Designing a minibinder against a putative Penicillium reverse transcriptase

The binder covers a surface of helix and adjoining loops on a putative reverse transcriptase from Penicillium, where arginines lie among hydrophobic and uncharged polar side chains.

The target sequence, possibly a single domain of the protein, is: MKSTTLNLARSQAATSNDLPENVGRHVKRVDAALPGKHTRQLYDRLSWKEASVLAQLRTGMARLNGYLYRINAADTDQCACGQARETVEHFLFRCRKWTTQRIALLQCSQTHRGNLSFFLGGKSPSDNQQWTPNLEAVRASIRFAITTGRLDAT

The starting minibinder has 81 residues and meets the target through helices 1 and 4: MKLTKEEAKFKFLDIQNEIMLSDQKKAMKLLEDLLEVLKRGGMYSAYYKTKKLVKKKVKEGESVSNIFVNHGKKILSFIEN

Folding the sequences together gives this model.
Amino acid sequence: MKSTTLNLARSQAATSNDLPENVGRHVKRVDAALPGKHTRQLYDRLSWKEASVLAQLRTGMARLNGYLYRINAADTDQCACGQARETVEHFLFRCRKWTTQRIALLQCSQTHRGNLSFFLGGKSPSDNQQWTPNLEAVRASIRFAITTGRLDAT
Amino acid sequence: MKLTKEEAKFKFLDIQNEIMLSDQKKAMKLLEDLLEVLKRGGMYSAYYKTKKLVKKKVKEGESVSNIFVNHGKKILSFIEN
């Protein structure tokens, strides 16, 4: 299980064309700079758990109902909060269950709040050619996910 | 119409999250809704403390969304009692 997650993280460094179509679409939406060497920076010095969390969020193959429903591991794609499908974007920015934990996440930036690419270390179309990932924001996203406990197995 | 304290806290958390993600114009509209929720829930201490903090920080130049992010834990403490 964990080696499969790390293999997916490494494949992000190679090319998005090597990924399944639906994963590739999510990954490309998060990070327009793929394929690229910047992904090595994202995973440097992360623990195994932290790397697993980041890979899940960047690929969308996350322990969230949006993905779990697609693979027949959940009965619904809806978030338990009642607001929407439980996507990575909903989890990070919209789910009312996590408003308290999200305060620290949003403190990383006054101008990028709600910007999925910024918080997951990806380039958006509006970023200039000299863009680099904001590692503080990436680590805040990992910490957010860990403090919610939502991505924990069982 | 009145809200229970629990319903008001629930709506408060919803509105606070939307404020934190909003530009200044939308955040100011949502602030009005948030303050009304506190009044309808009978949470007058939280209402006045929130209003006072926000007014002070706006005078100091902070946007409403930044106030709710940068001082969010203090604001949440107003509704926990």
């Amino acid at each position: 299980m964990k080696s499969t997650t790390l293999n997916l993280a490494r494949s992000q460094a190679a090319t998005s064309n090597d990924l399944p179509e639906n994963v590739g679409r999510h990954v490309k939406r998060v990070d327009a700079a793929l394929p690229g060497k910047h992904t090595r920076q994202l995973y440097d010095r992360l623990s195994w758990k932290e790397a697993s969390v980041l890979a899940q969020l960047r690929t969308g193959m996350a322990r969230l109902n949006g993905y779990l429903y697609r693979i027949n591991a959940a009965d619904t794609d809806q978030c338990a909060c009642g607001q929407a499908r439980e996507t990575v974007e909903h989890f990070l920015f919209r789910c009312r269950k996590w408003t308290t934990q999200r305060i620290a996440l949003l403190q990383c930036s006054q101008t990028h709040r709600g910007n999925l690419s910024f918080f997951l270390g990806g380039k958006s179309p509006s970023d200039n050619q000299q863009w680099t990932p904001n590692l503080e924001a990436v680590r805040a996203s990992i910490r957010f996910a860990i403090t919610t406990g939502r991505l924990d197995a069982t | 119409m009145k809200l229970t304290k629990e319903e008001a806290k629930f709506k408060f958390l919803d509105i606070q999250n939307e404020i934190m993600l909003s530009d200044q114009k939308k955040a100011m509209k949502l602030l009005e809704d948030l303050l009304e929720v506190l009044k309808r829930g009978g949470m007058y201490s939280a209402y006045y403390k929130t209003k006072k903090l926000v007014k002070k920080k706006v005078k100091e130049g902070e946007s409403v969304s930044n106030i709710f992010v940068n001082h969010g834990k203090k604001i949440l403490s107003f509704i926990e009692n």

All structures and binding effects here come from computation rather than measurement. Each variant is made from, and compared with, the working design, meaning the best so far. Edits are always to the binder, and residues numbered above 81 are the target's.

1. What is the net effect on binding when the starting design receives F10K/V69S? A large predicted loss. Originally, Phe10 in helix 1 rests against the target's Arg96, while Val69 in helix 4 lies against Leu106, Gln107 and Arg113. The variant cannot be placed reliably on the target. Lysine may repel Arg96 and serine may give up hydrophobic packing, but the two effects cannot be separated.

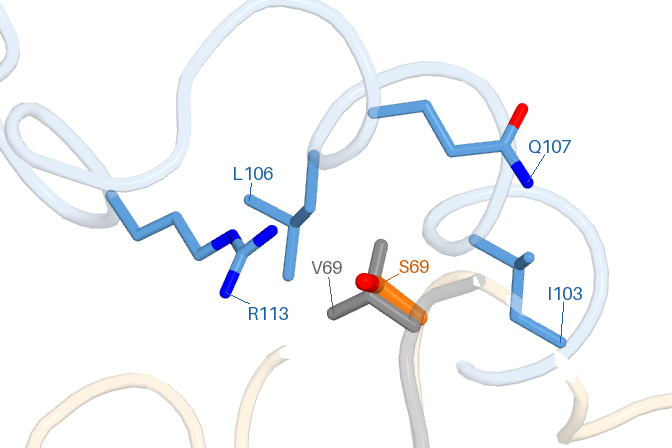
V69S is laid onto the earlier pose, with the old side chain gray, the new one orange and the target's Ile103, Leu106, Gln107 and Arg113 blue. Dashes in these pictures mark polar contacts in a single prediction; a bond that most other predictions lack is treated as absent in the text.

2. Does V69L weaken or strengthen binding to the target? It is predicted to weaken it greatly. Leucine reaches the target's Ile103 and still touches Gln107, but loses valine's contacts with Leu106 and Arg113 and its backbone hydrogen bond to Gln107. The binder's Leu13, Met20 and Asn66 also lose contacts, suggesting that the longer side chain shifts how both helices sit.

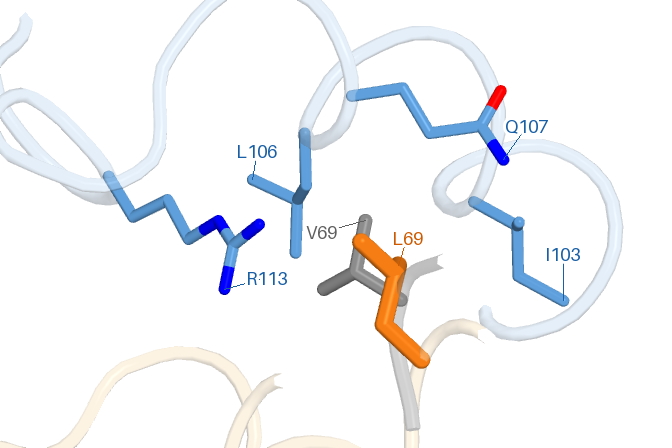
V69L is shown with the target's Ile103, Leu106, Gln107 and Arg113.

3. In brief, what is the binding consequence of S65K? A steep predicted decline. Ser65 in helix 4 only grazes the target's Arg113, yet with lysine there, no dependable bound arrangement emerges. A long, positive side chain may be unwelcome so near an arginine.

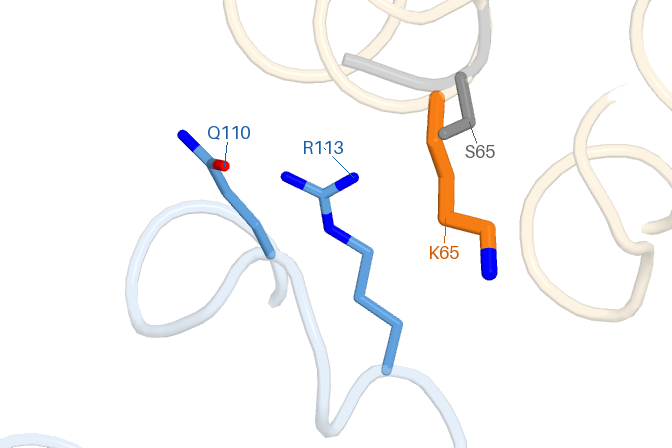
S65K is laid onto the earlier pose beside the target's Gln110 and Arg113.

4. What net effect does L76K have on binding? A large computed loss. Leu76 in helix 4 nestles against the target's Thr100, whereas lysine hydrogen-bonds to it. The binder's Lys73 gains contact with Thr100, but Leu13 loses its hold on Thr99 and Met20 leaves Ile103. The new polar bond apparently cannot make up for the lost packing.

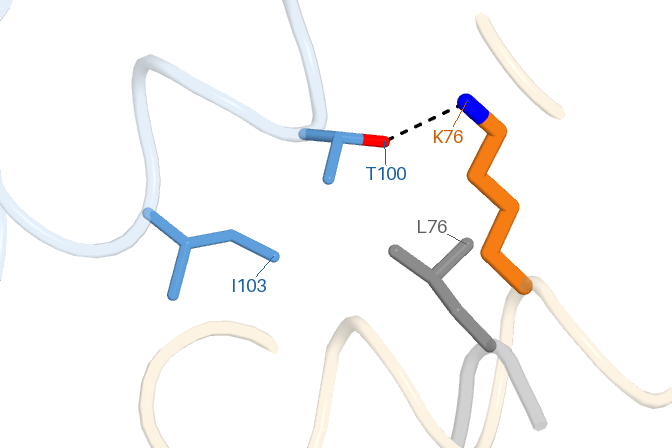
L76K appears with the target's Thr100 and Ile103.

5. Does F10E weaken or strengthen binding? It is predicted to strengthen it. Glutamate lies along the target's Arg96, as phenylalanine does, and adds a salt bridge to it. Pairing opposite charges while retaining the packing probably explains the gain. F10E enters the working design.

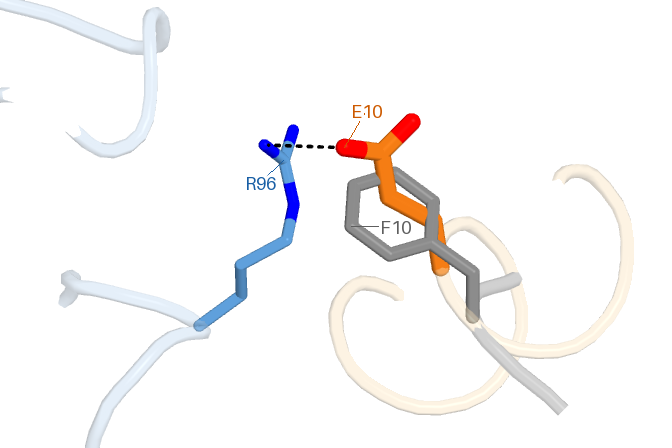
F10E is shown beside the target's Arg96.

6. How is the binding consequence of E10L/L13F best summed up? As a sharp predicted decline. Leucine at position 10 cannot form the salt bridge and scarcely reaches the target's Arg96. One turn along helix 1, Leu13 has packing and a backbone hydrogen bond with Thr99, while phenylalanine merely brushes Arg96 and Thr99. Lost charge, awkward bulk or both could be responsible.

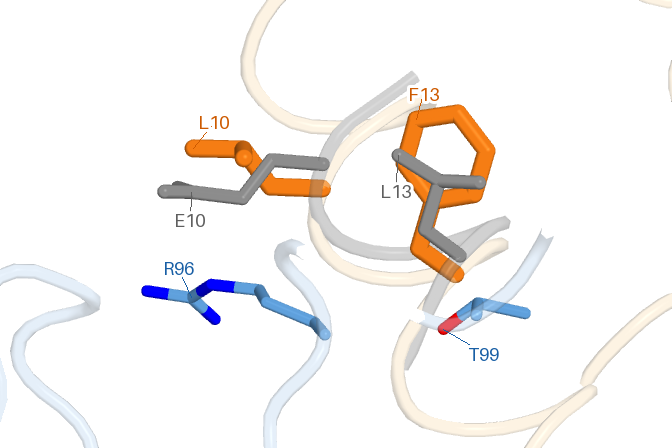
E10L/L13F appears with the target's Arg96 and Thr99.

7. What is the net effect on binding when the working design receives E10Q/E18S? A large predicted loss. Glu10 and Glu18 in helix 1 form salt bridges with the target's Arg96 and Arg94, respectively. With both replaced by neutral residues, the binder's placement becomes uncertain, which suggests that these charge pairs together help to position the helix.

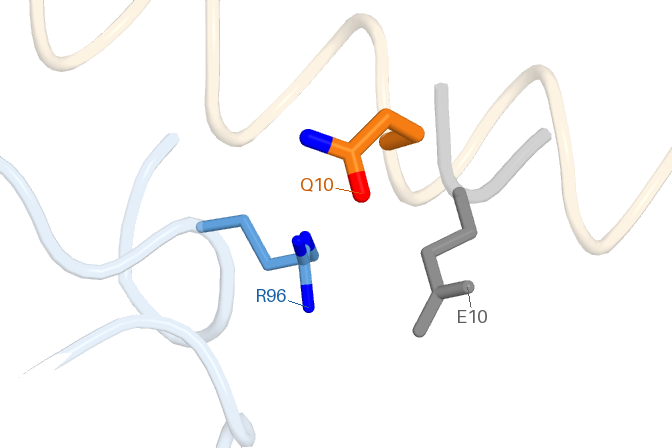
E10Q is laid onto the earlier pose next to the target's Arg96.

8. Does Q16F/G41A weaken or strengthen binding? It is predicted to strengthen it greatly. Gln16 in helix 1 contacts the target's Thr99, and phenylalanine extends that contact to Ile103. Nearby, Leu13 gains contact with Arg96 and Asp14 with Gln83, although Leu13 loses its backbone hydrogen bond to Thr99. Asn17 now hydrogen-bonds to Thr99, giving up its bond to the Phe93 backbone and its packing against Arg102. Position 41 in helix 2 makes no lasting target contact as either residue. Covering hydrophobic Ile103 is a plausible source of the gain, but alanine may also stabilize its helix, and neither edit is tested alone. Both join the working design.

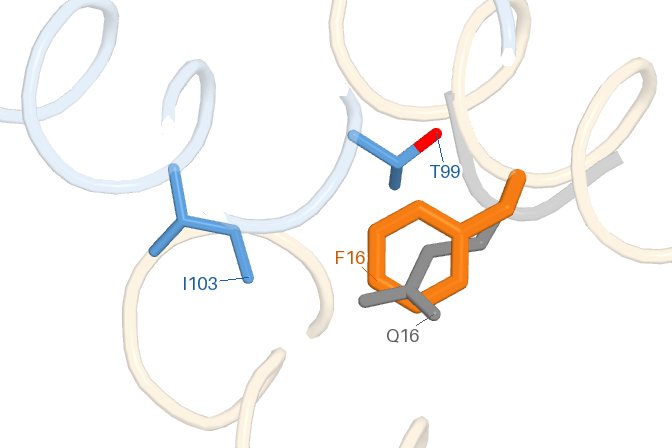
Q16F is shown with the target's Thr99 and Ile103.

9. What is the predicted binding consequence of L13S/K73R? Decline. Serine replaces Leu13's packing against the target's Arg96 and Thr99 with hydrogen bonds to Thr99 and the Arg96 backbone, while Asp14 and Asn17 revert to their starting contacts. Position 73 in helix 4 only skims Thr100 and Ile103, whether lysine or arginine. The new bonds may not repay the loss of leucine's bulk, though K73R could contribute.

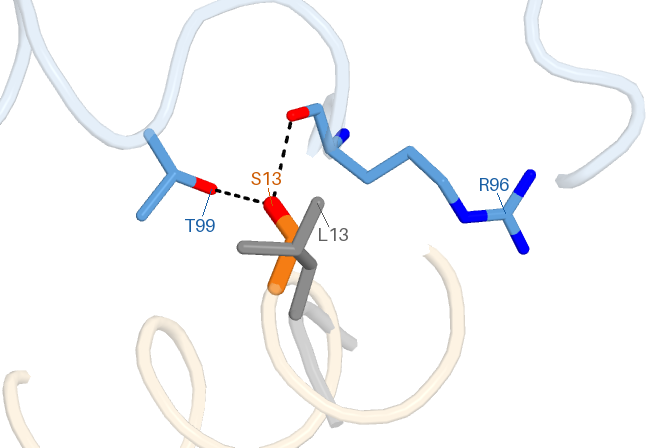
L13S appears beside the target's Arg96 and Thr99.

10. What net effect does N17H/L21T have on binding? A large modelled loss. In helix 1, Asn17 hydrogen-bonds to the target's Thr99 and Arg102, and Leu21 sits among Phe93, Arg94, Leu106 and Arg113. The variant yields no trustworthy complex. Histidine may fit asparagine's site poorly, and threonine offers less hydrophobic surface than leucine.

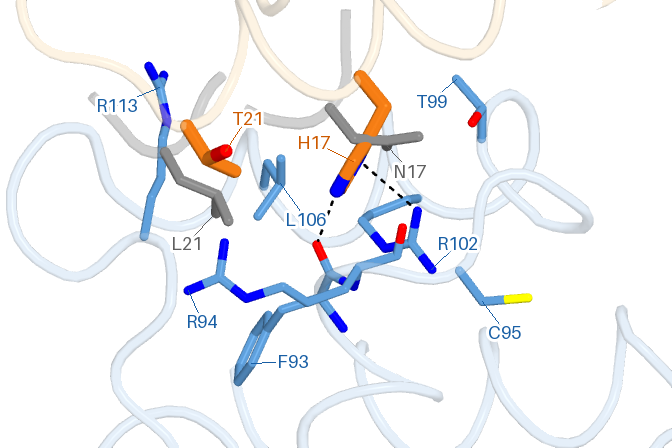
N17H/L21T is laid onto the earlier pose among the target's Phe93, Arg94, Thr99, Arg102, Leu106 and Arg113.

11. Does E10Q/E18Y weaken or strengthen binding? It is expected to weaken it. Glutamine stays against the target's Arg96 without a salt bridge, and tyrosine gives up the bridge to Arg94 without finding a stable partner. Other contacts hold, so the lost charge pairs are the likely cause, in unknown shares.

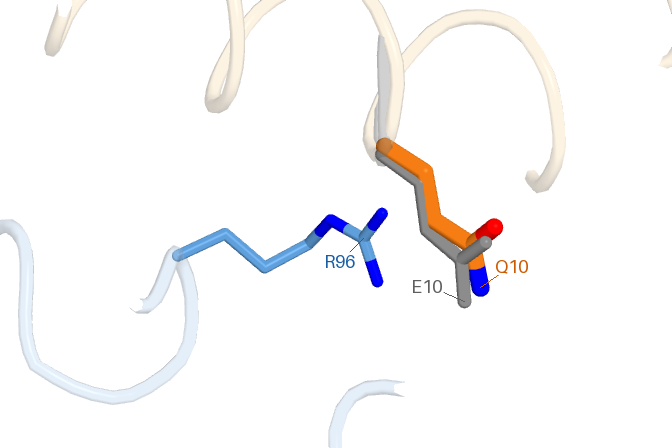
E10Q is shown with the target's Arg96.

12. In brief, what is the binding consequence of L21V? Essentially none is predicted. Valine lets go of the target's Phe93, Arg94 and Leu106, keeps Arg113 and picks up Gly114. Leucine's broader reach therefore seems dispensable in this setting. With no clear gain, the working design keeps Leu21.

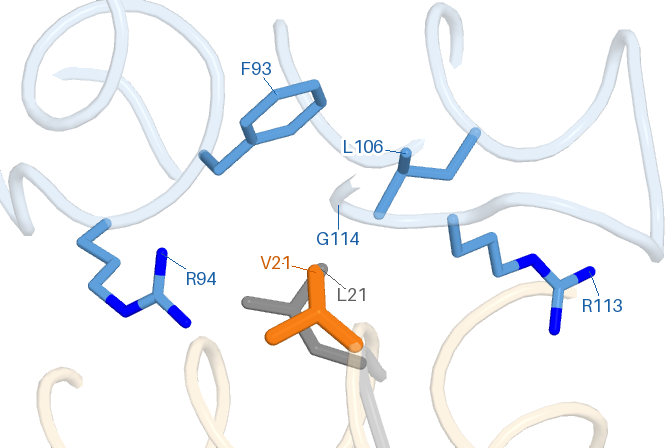
L21V appears among the target's Phe93, Arg94, Leu106, Arg113 and Gly114.

13. What is the net effect of E10N/L21F on binding? A predicted loss. Asparagine touches the target's Arg96 but forms no salt bridge. Phenylalanine at position 21 exchanges Arg94 for Arg102 and Gly114. Meanwhile Asn17 returns to its starting contacts, and packing is lost between Leu13 and Arg96 and between Asp14 and Gln83. The missing charge fits the earlier results at position 10, although the ring may also displace its neighbours.

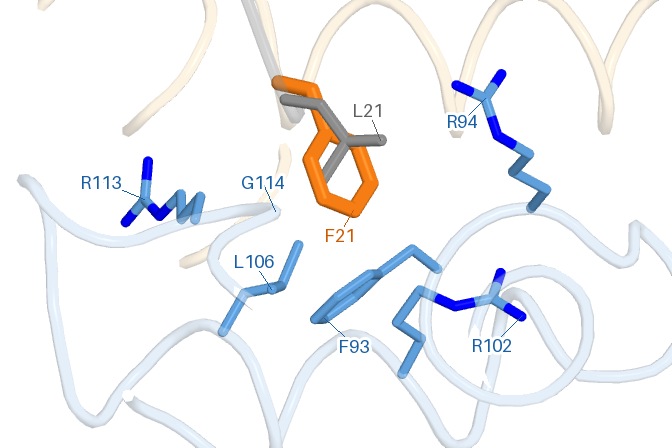
L21F is shown among the target's Phe93, Arg94, Arg102, Leu106, Arg113 and Gly114.

14. Does N17S/N70D weaken or strengthen binding? It is computed to weaken it greatly. Serine, probably too short, loses Asn17's hydrogen bonds to the target's Thr99 and Arg102, and the salt bridge from Glu10 to Arg96 also disappears. Position 70 in helix 4 hardly meets Gln107 before or after, making N17S the likelier cause without proving it.

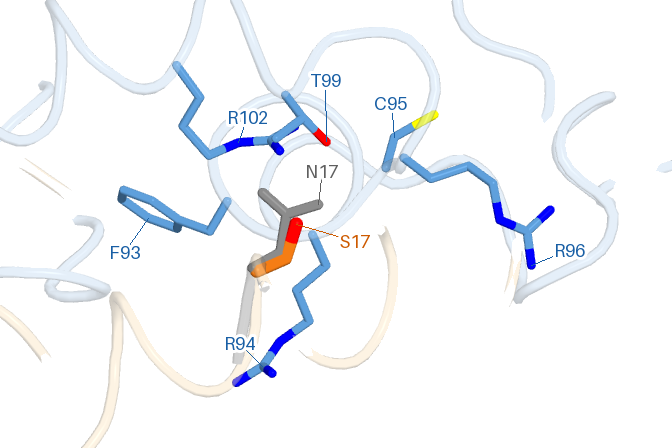
N17S appears with the target's Phe93, Arg94, Cys95, Arg96, Thr99 and Arg102.

15. How is the binding consequence of L13H/N70L best summed up? As little or no predicted change. Histidine preserves Leu13's packing against the target's Arg96 and Thr99 and adds a hydrogen bond to Thr99, while Leu21 loses contact with Leu106. Position 70 remains at the fringe of Gln107. Histidine seems an adequate stand-in for leucine, but neither edit is carried forward.

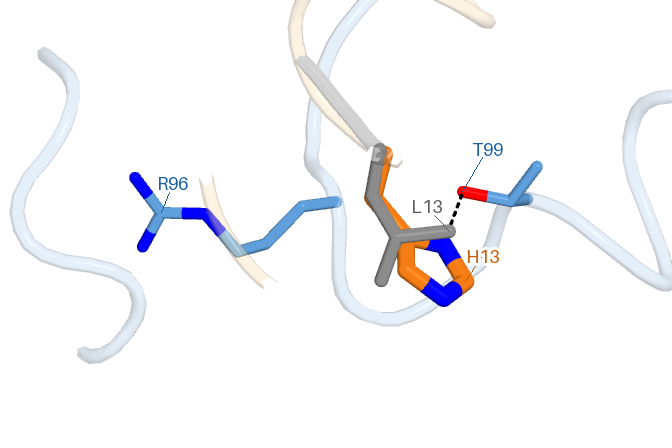
L13H is shown beside the target's Arg96 and Thr99.

16. What net effect does N17W/K73E have on binding? A large predicted loss. Tryptophan puts a bulky ring system where Asn17 bonds to the target's Thr99 and Arg102, and glutamate reverses the charge of Lys73, which lightly touches Thr100 and Ile103. Crowding at position 17 is plausible, but the variant's placement is too uncertain for contacts to explain the result.

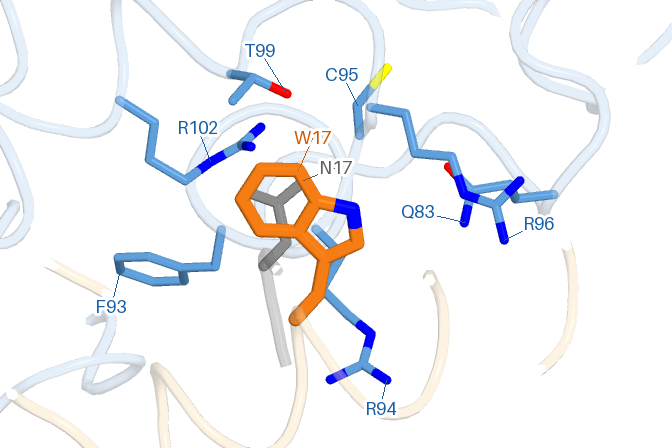
N17W is laid onto the earlier pose among the target's Gln83, Phe93, Arg94, Arg96, Thr99 and Arg102.

The best design overall carries F10E/Q16F/G41A, has a confidently modelled interface and is predicted to bind far better than the start: MKLTKEEAKEKFLDIFNEIMLSDQKKAMKLLEDLLEVLKRAGMYSAYYKTKKLVKKKVKEGESVSNIFVNHGKKILSFIEN

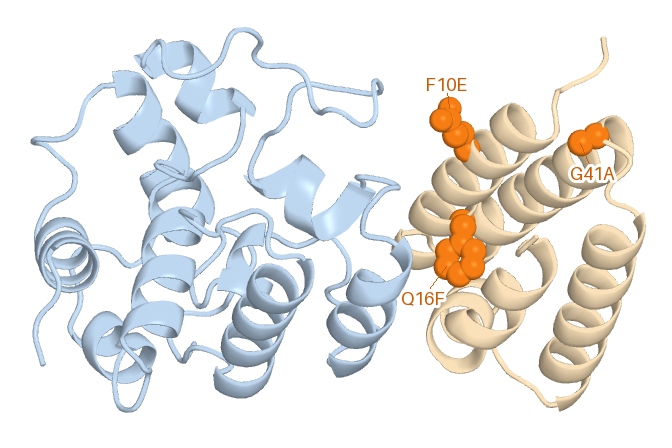
The whole final complex shows the target in pale blue and the binder in pale orange, with side chains that differ from the start as orange spheres.

The predictions favor a helix 1 that meets the target's arginines with acidic side chains: Glu10 and Asp14 for Arg96, and Glu18 for Arg94. Every variant that removes Glu10 fares worse, though each carries a second edit. They also favor Phe16 over the target's Thr99 and Ile103, at least together with Ala41, and the compact amide of Asn17 for bonding to Thr99 and Arg102. Position 13 appears to suit medium bulk, as in leucine or histidine, and position 21 accepts leucine or valine.

On helix 4, the predictions favor Val69 against the target's Leu106, Gln107 and Arg113, and hydrophobic Leu76 against Thr99 and Thr100. The binder's Met20 and Asn66 also line the interface but are never varied. The clearest things to avoid are leucine at position 69 and lysine at 65 or 76, each very costly to predicted binding on its own. Paired edits also argue against neutralizing Glu10 and Glu18 or replacing Asn17 with a larger or smaller side chain.